Designing a minibinder against a Sulfolobaceae DUF2299 protein

A phenylalanine on one of the strands of this target, a DUF2299 domain-containing protein from Sulfolobaceae, lies within reach of two helices of the starting 88-residue minibinder. All structures here are computed, and each statement about binding is a prediction drawn from a modelled interface, with nothing measured.

Target sequence: MFDKSVDKQIEDWLRELGLVASRPPQAKEFFHVVATPPQGGPTISVVRVNDSSKFYIIAMGIGIHPTHVSALMALNREERIKFIIDLQLEALRYGVDFVALPPNQEIPNVIQVSKPIFIDGLTANEFINTLLNVRNAGVSIMLKFTQRFGPYEPQQQTSLKYT

Starting binder: QLYYFSKDGWKYRSDKIAAALILLIALIAEEDGNDEESVEEVKKLVKEIFEELGLDPDNIDEFFEELKDSVEDVAKDIKEAARKRRRR

Modelled complex:
């Protein structure tokens, strides 16, 4: 049996990190908090699927800008495969899981990095370190796109707005 | 990237995609999370998300199975980790 006080503790830890924690309107039967940097930037989700679940998943979803999708499409197959493997290696370096969508496609539209955290003995240290690893993997992947293809919006000329 | 989607609606779609994938991974990883209502709710979310991306799958059941296969290794890792922690 799960004590919902851990859900509250996670929200408190997110706020202590300076993140804005909000609940999406459609999270009726599961715990879902979206953590947003106050000035905008990449958001991170923390989800627990039901009251009997013994873990949360911390995840960052990376939507690939259409300009970068087109750049991926313009690569020959060998260079595209090398680039995708390089992204997977970034997730591996941070010890987080990697999923690309749509499934079974050479050109992803979304990449998600994620890692579970377990309720038993959960500490602030474990939560914060896991959250940072997920965040850093996601940011590293976004930077790989910019490094390879340049900024996704030429008129802005700013890097990813994730500070 | 969720941040750079906020002006064009991409941020909201990426948030929904993240939620659907996390729920799917957790559903597969839970030993008792396989009831038909939970599965159908996840399928509905997946359909809504892909419609927003302009990716309207012809057969949602087949697409859902492909998605399950793509996250299976993540779900297996969660299952194994959960089993090891139950020995406390």
């Amino acid at each position: 049996m799960f004590d919902k006080s851990v859900d509250k503790q996670i929200e408190d830890w997110l706020r202590e990190l300076g993140l804005v924690a909000s609940r999406p309107p459609q999270a009726k039967e599961f715990f879902h908090v979206v953590a947003t940097p106050p000035q905008g930037g990449p958001t991170i989700s923390v989800v627990r699927v039901n009251d009997s679940s013994k873990f949360y998943i911390i995840a960052m979803g990376i939507g690939i800008h259409p300009t970068h999708v087109s750049a991926l499409m313009a690569l020959n197959r060998e260079e595209r495969i090398k680039f995708i493997i390089d992204l997977q290696l970034e997730a591996l370096r941070y010890g987080v899981d990697f999923v690309a969508l749509p499934p079974n496609q050479e050109i992803p539209n979304v990449i998600q990095v994620s890692k579970p955290i377990f309720i038993d003995g959960l500490t602030a240290n474990e939560f914060i370190n896991t959250l940072l690893n997920v965040r850093n993997a996601g940011v590293s992947i976004m930077l790989k796109f910019t490094q390879r293809f340049g900024p996704y919006e030429p008129q802005q000329q700013t890097s990813l707005k994730y500070t | 990237q969720l941040y750079y989607f906020s002006k064009d609606g991409w941020k909201y779609r990426s948030d929904k995609i993240a939620a659907a994938l996390i729920l799917l991974i957790a559903l597969i990883a839970e030993e008792d999370g396989n009831d038909e209502e939970s599965v159908e709710e996840v399928k509905k979310l997946v359909k809504e998300i892909f419609e927003e991306l302009g990716l309207d799958p012809d057969n949602i059941d087949e697409f859902f199975e492909e998605l399950k296969d793509s996250v299976e290794d993540v779900a297996k890792d969660i299952k194994e980790a959960a089993r090891k922690r139950r020995r406390r």

That phenylalanine is target F55, part of a largely nonpolar surface with V47, I57, V99, L101 and F118. The binder's first and third helices lie across this surface. Each round mutates the binder, starting from the best design so far, and is judged against that design.

1. What does I25E/A26Q/E30L do to the first helix and the loop after it? Prediction: The variant binds more weakly and is dropped. I25 and A26 originally cover target I57, V49 and F55, while E30 hydrogen-bonds to target S53. No reliable pose emerges, but polar groups on a greasy patch and the loss of a hydrogen-bonding side chain are plausible costs.

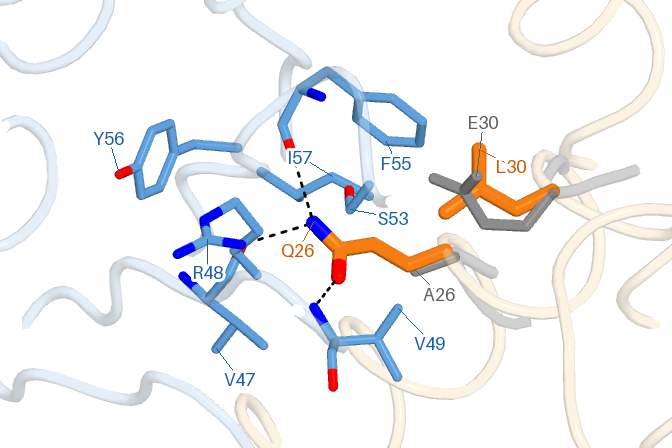
A26Q and E30L near target V49, S53 and F55, with old side chains gray, new ones orange and target residues blue. Only one of the repeated predictions is pictured each time, with dashes for its possible hydrogen bonds; some don't hold up in repeat predictions, and the text doesn't count them.

2. How does F5Y/A19G/L21M/E41Q fare? Prediction: The calculation disfavors it and cannot place it with confidence. In the starting design, F5 rests on target I64, L21 meets target L101 and Q112, and E41 forms a salt bridge with target K28. Glutamine removes that charge pairing, and glycine may loosen the first helix, though neither can be singled out.

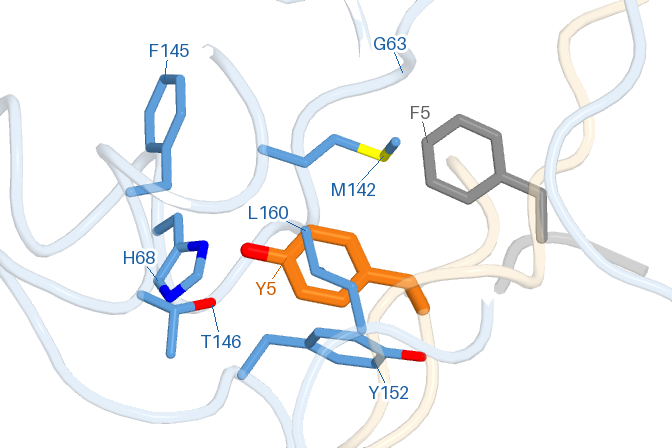
F5Y overlaid on the earlier pose, near target G63, H68 and Y152.

3. What follows from Q1G/L2K/E30D? Prediction: Binding is about the same, so the starting design stays. Positions 1 and 2 have no lasting hold on the target before or after. The pose shifts, and the shorter D30 hydrogen-bonds to target N50 in place of S53, while binder D32 reaches target S52. These exchanges seem to balance out.

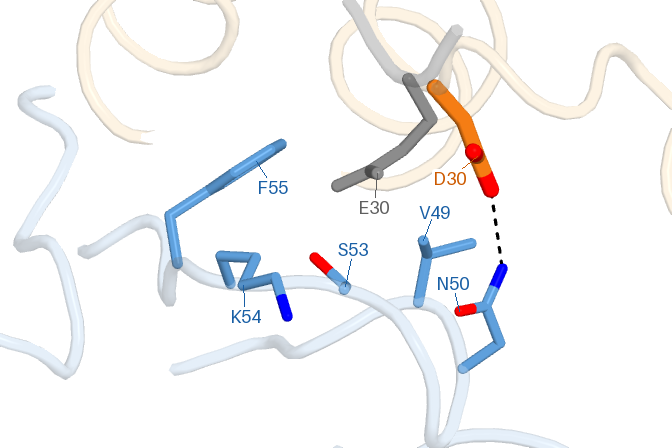
E30D beside target N50, S53 and F55.

4. Where does K11F/L23Y/D32E/F50L lead? Prediction: It binds more weakly and is set aside. L23 normally lies against target F30 and V49, and binder F50 against target L101, whereas K11 and D32 contribute little contact. Enlarging one packing residue and shrinking another may spoil the fit, but there is no dependable pose to check.

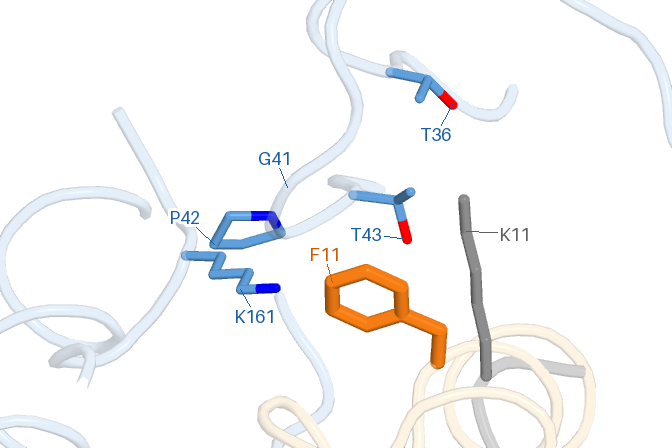
K11F overlaid on the earlier pose, near target T36, P42 and T43.

5. What is the effect of A19E/I22L/V74I? Prediction: The variant binds far more tightly and becomes the best design so far. A19 only grazes target H32, whereas the longer E19 lies against it. L22 keeps isoleucine's contacts with target V47, I57 and A59 and adds S45, while I74 still meets target D97. The pose shifts, bringing binder W10 onto target H65. Fuller coverage of the strands may explain the gain, which belongs to the mutations as a group.

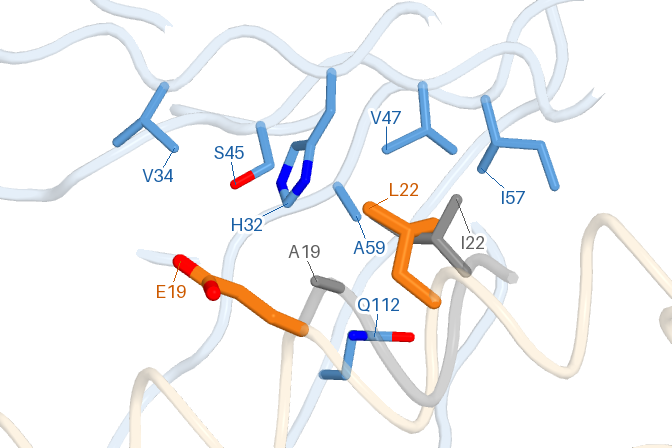
I22L and A19E among target H32, S45, V47 and I57.

6. How does the calculation judge K11R/L27A/R86I? Prediction: It is neither favored nor disfavored, and is not kept. R11 trades lysine's contact with target T163 for a hydrogen bond to target Y152. Position 27 still just brushes target V49, and I86 meets target K54 as arginine does. A new hydrogen bond evidently need not improve a design.

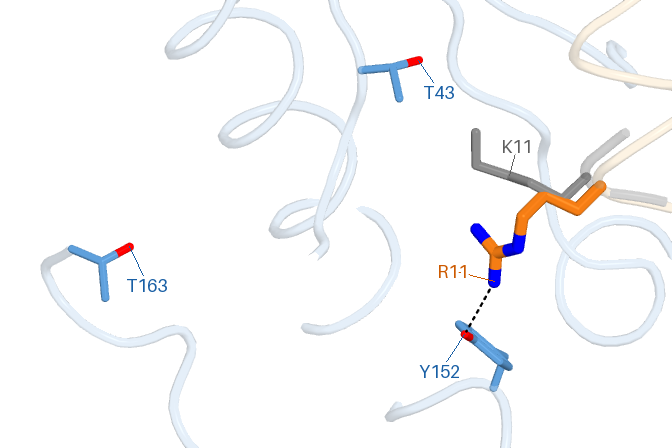
K11R near target T43, Y152 and T163.

7. What comes of Q1G/L23I/E30D/N34D? Prediction: It binds more tightly, and all four mutations carry forward. I23 stays on target F30, while D30 keeps the hydrogen bond to target S53 and adds contact with V49. G1 and D34 have little or no contact. Binder A26 and L27 settle onto target I57 and V49, suggesting a snugger first helix. Q1G and E30D also appear in the neutral round 3, so their value may depend on context.

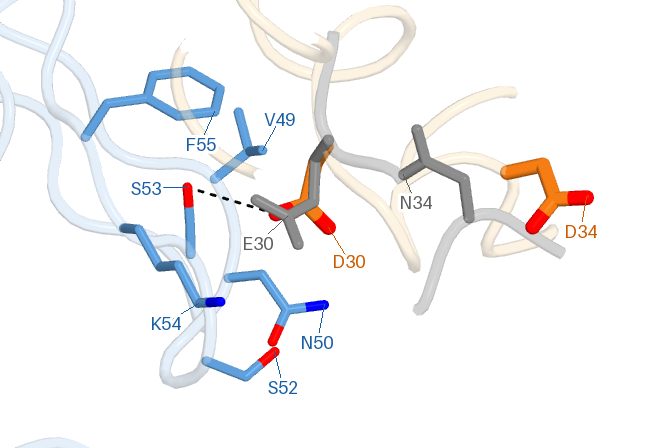
E30D and N34D near target V49, N50 and S53.

8. What happens with L2N/S6K, near the binder's amino terminus? Prediction: The calculation strongly disfavors the pair, which is discarded. L2 now rests on target P102 and S6 skims target P66, but neither replacement holds a contact. As the pose shifts, binder Y4 leaves target V69 and M73, and binder K7 leaves P66. This segment seems to have become a useful anchor.

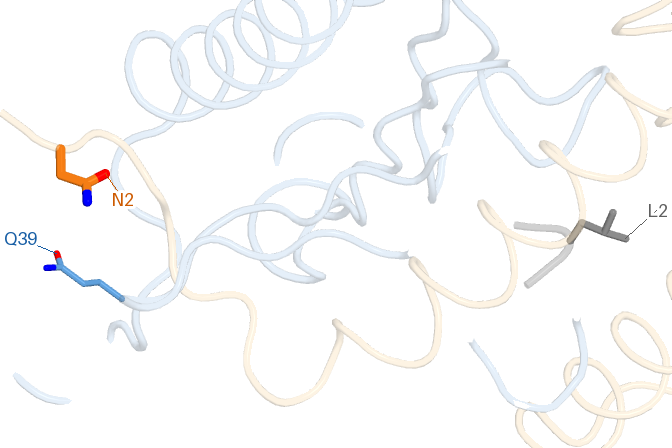
L2N with target Q39, the old binder overlaid on the new pose.

9. How does L2K/E19R/I25L/R85K compare? Prediction: It binds much more weakly, yields no trustworthy pose and is dropped. In the best design so far, E19 hydrogen-bonds to target H32 and S45, partners that suit a carboxylate and may not accept arginine. The other mutations alter the residues lying on target P102, I57 and F118, so the cause may be shared.

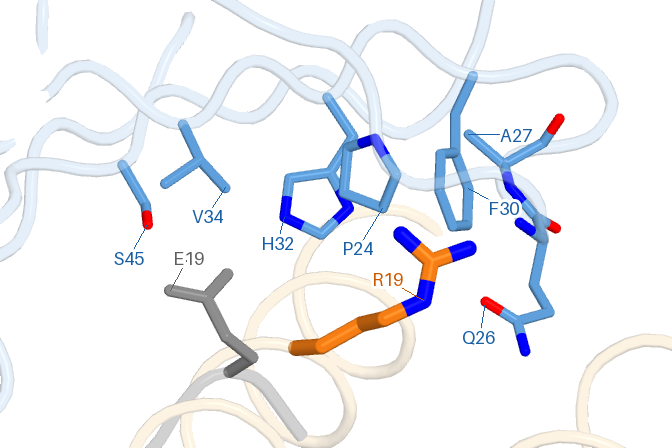
E19R overlaid on the earlier pose, near target F30, H32 and S45.

10. What does Y4F/D32F/R88Q bring? Prediction: The variant is heavily disfavored and is not retained. Y4 lies on target V69 and M73, D32 hydrogen-bonds to target S52, and R88 has no lasting partner at this stage. Phenylalanine's side chain cannot replace aspartate's hydrogen bond, a possible cost that the uncertain pose leaves unconfirmed.

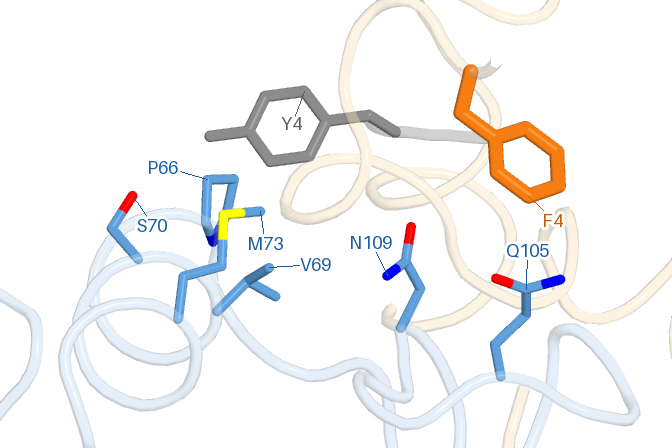
Y4F overlaid on the earlier pose, near target P66, V69 and M73.

11. What results from E19I/E41F, which swaps two acids for nonpolar residues? Prediction: Binding is far weaker, and the glutamates stay. Isoleucine cannot make E19's hydrogen bonds to target H32 and S45, and phenylalanine removes the negative charge beside target K28. No convincing pose is found. Together with round 9, this hints that position 19 suits an acid, although neither round isolates it.

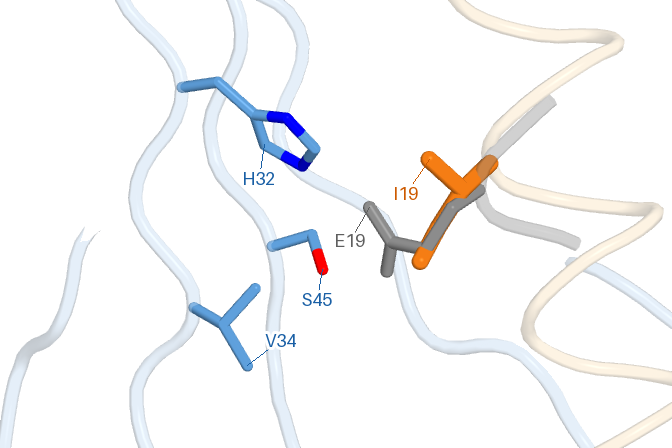
E19I overlaid on the earlier pose, near target H32, V34 and S45.

12. How is W10M/L22M/D30N/E41R rated? Prediction: The calculation disfavors it by a wide margin, offering no secure pose, and it is dropped. W10 spreads across target G63, I64, H65, P66 and Y152, an area methionine probably cannot cover. L22's fit on the strands and the charges at positions 30 and 41 change too, so the loss may have several sources.

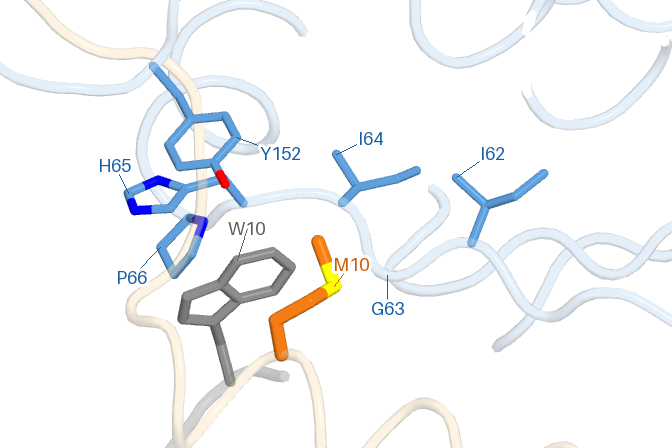
W10M overlaid on the earlier pose, near target H65, P66 and Y152.

13. What does A26L/F63M do on the first and third helices? Prediction: It binds much more weakly and is not adopted. L26 extends alanine's contacts with target V49 and I57 to V47, R48 and F55, but M63 loses phenylalanine's hold on target P103. The pose shifts, and binder Y4 and K7 lose their contacts. The bulkier residue at 26 may wedge the helix out of place despite touching more of the target.

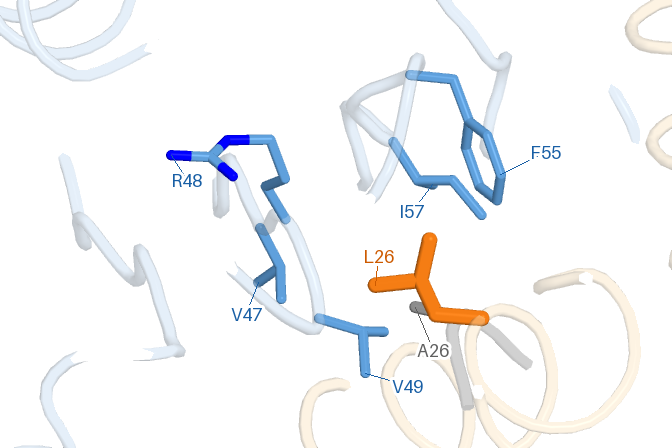
A26L among target V47, V49, F55 and I57.

14. How does A18V/E41V/E66D/L67A turn out? Prediction: It is strongly disfavored, cannot be placed reliably and goes no further. A18's backbone hydrogen-bonds to target Q112, a close approach that branched valine could obstruct. Shortening E66 and L67 may also weaken the third helix's contact around target P103 and L101, while V41 removes the acid near target K28.

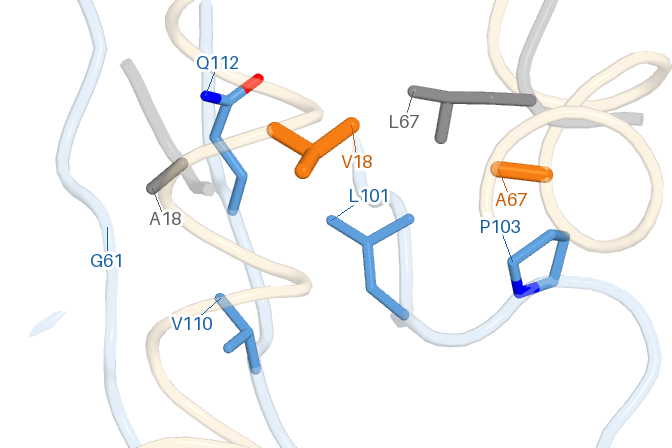
A18V and L67A overlaid on the earlier pose, near target L101, P103 and Q112.

15. What changes with D35N/A81E? Prediction: The variant binds more tightly and takes over as the best design so far. D35 has no stable partner, whereas N35 hydrogen-bonds to target N50, as two amides readily can. E81 stays on target F118, perhaps using its longer carbon chain. Binder D30 gains target F55 but loses its hydrogen bond to S53. The new amide pairing may help, though the two mutations are not tested separately.

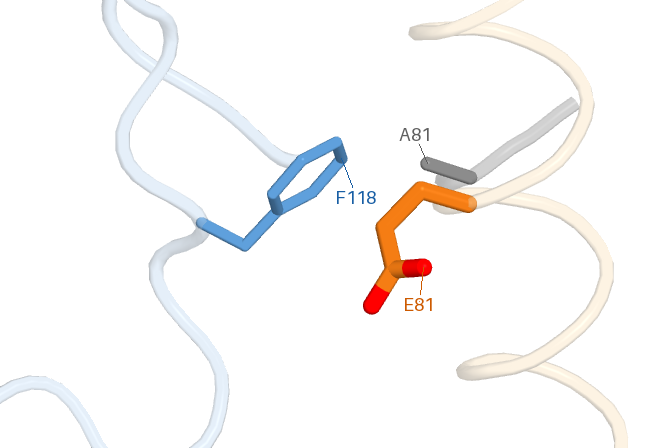
A81E beside target F118.

16. What is the outcome of I25R/E41L? Prediction: Binding is far weaker, so neither mutation is kept. R25 gives up isoleucine's packing on target I57 for a hydrogen bond to target Q112, and binder V71 and D32 lose target V99 and S52. Position 41 has no firm contact either way. Variants with glutamate or leucine at 25 also fare poorly, suggesting that isoleucine's shape matters along with its nonpolar character.

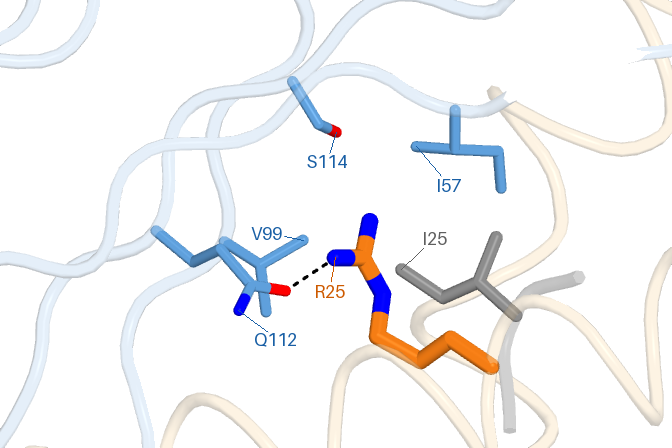
I25R among target I57, V99 and Q112.

17. Where does S6V/E41D/I78T/R88P leave the design? Prediction: The calculation strongly disfavors it, and it is dropped without a credible pose. I78 spans target F55, P116 and F118, a nonpolar patch that smaller, polar threonine probably suits less well. Proline also removes the salt bridge that R88 now makes with target D120. S6 and E41 have little contact to lose.

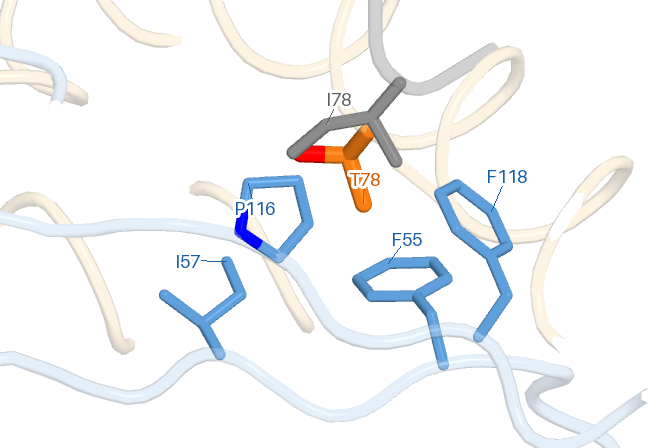
I78T overlaid on the earlier pose, near target F55, P116 and F118.

18. What does I74L/E81I/R88L do to the third helix and the tail? Prediction: It binds much more weakly and is discarded. L74 and I81 still meet target D97 and F118, but L88 forfeits the salt bridge to target D120. Farther away, binder I25 loses target I57 and D32 loses target S52. These losses may outweigh a new salt bridge between binder R85 and target E126.

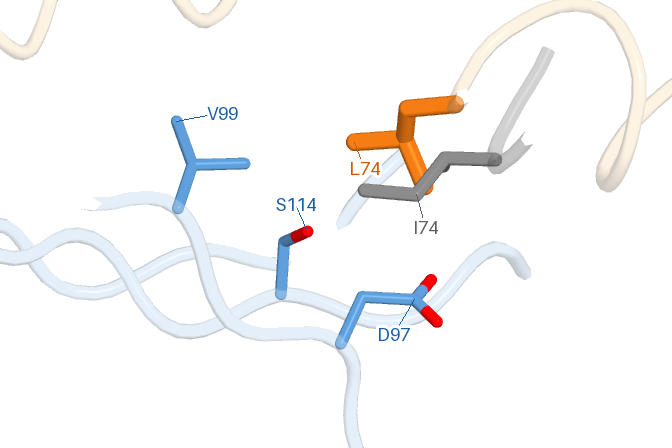
I74L near target D97, V99 and S114.

The best design overall comes from round 15. It carries Q1G/A19E/I22L/L23I/E30D/N34D/D35N/V74I/A81E and is predicted to bind far more tightly than the starting binder.

Final binder: GLYYFSKDGWKYRSDKIAEALLILIALIADEDGDNEESVEEVKKLVKEIFEELGLDPDNIDEFFEELKDSVEDIAKDIKEEARKRRRR

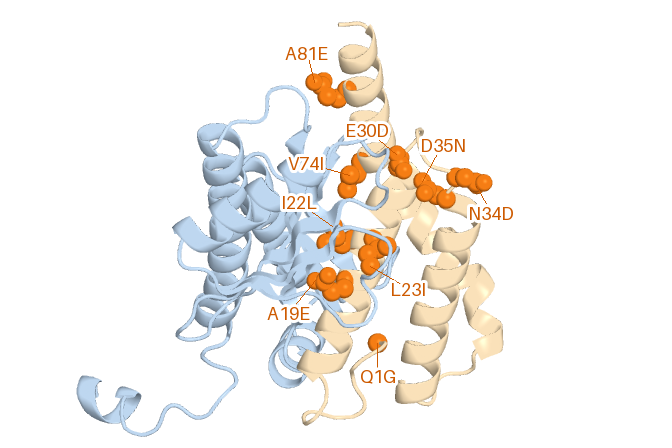
The final complex, with the target pale blue, the binder pale orange and side chains that differ from the start as orange spheres.

What does this target want from a binder? The predictions favor a close-fitting nonpolar core: binder L21 on target V99 and L101, L22 on target V47, I57 and A59, I25 on target I57, and I78 on target F55, P116 and F118. Small alanines at binder positions 18 and 26 seem to let the first helix sit close. Aromatic residues cover the flanks, with binder W10 on target H65, P66 and Y152, and binder F63 on target P102 and P103.

Around that core, the predictions favor matched polar groups: binder E19 with target H32 and S45, binder D30, D32 and N35 along the target loop from N50 to K54, and binder R85 and R88 at target D120. They disfavor variants that put charge or extra bulk into the core, shrink its large anchoring side chains, or replace paired polar residues with greasy ones. Because every round changes several residues together, each of these preferences is an inference from combinations.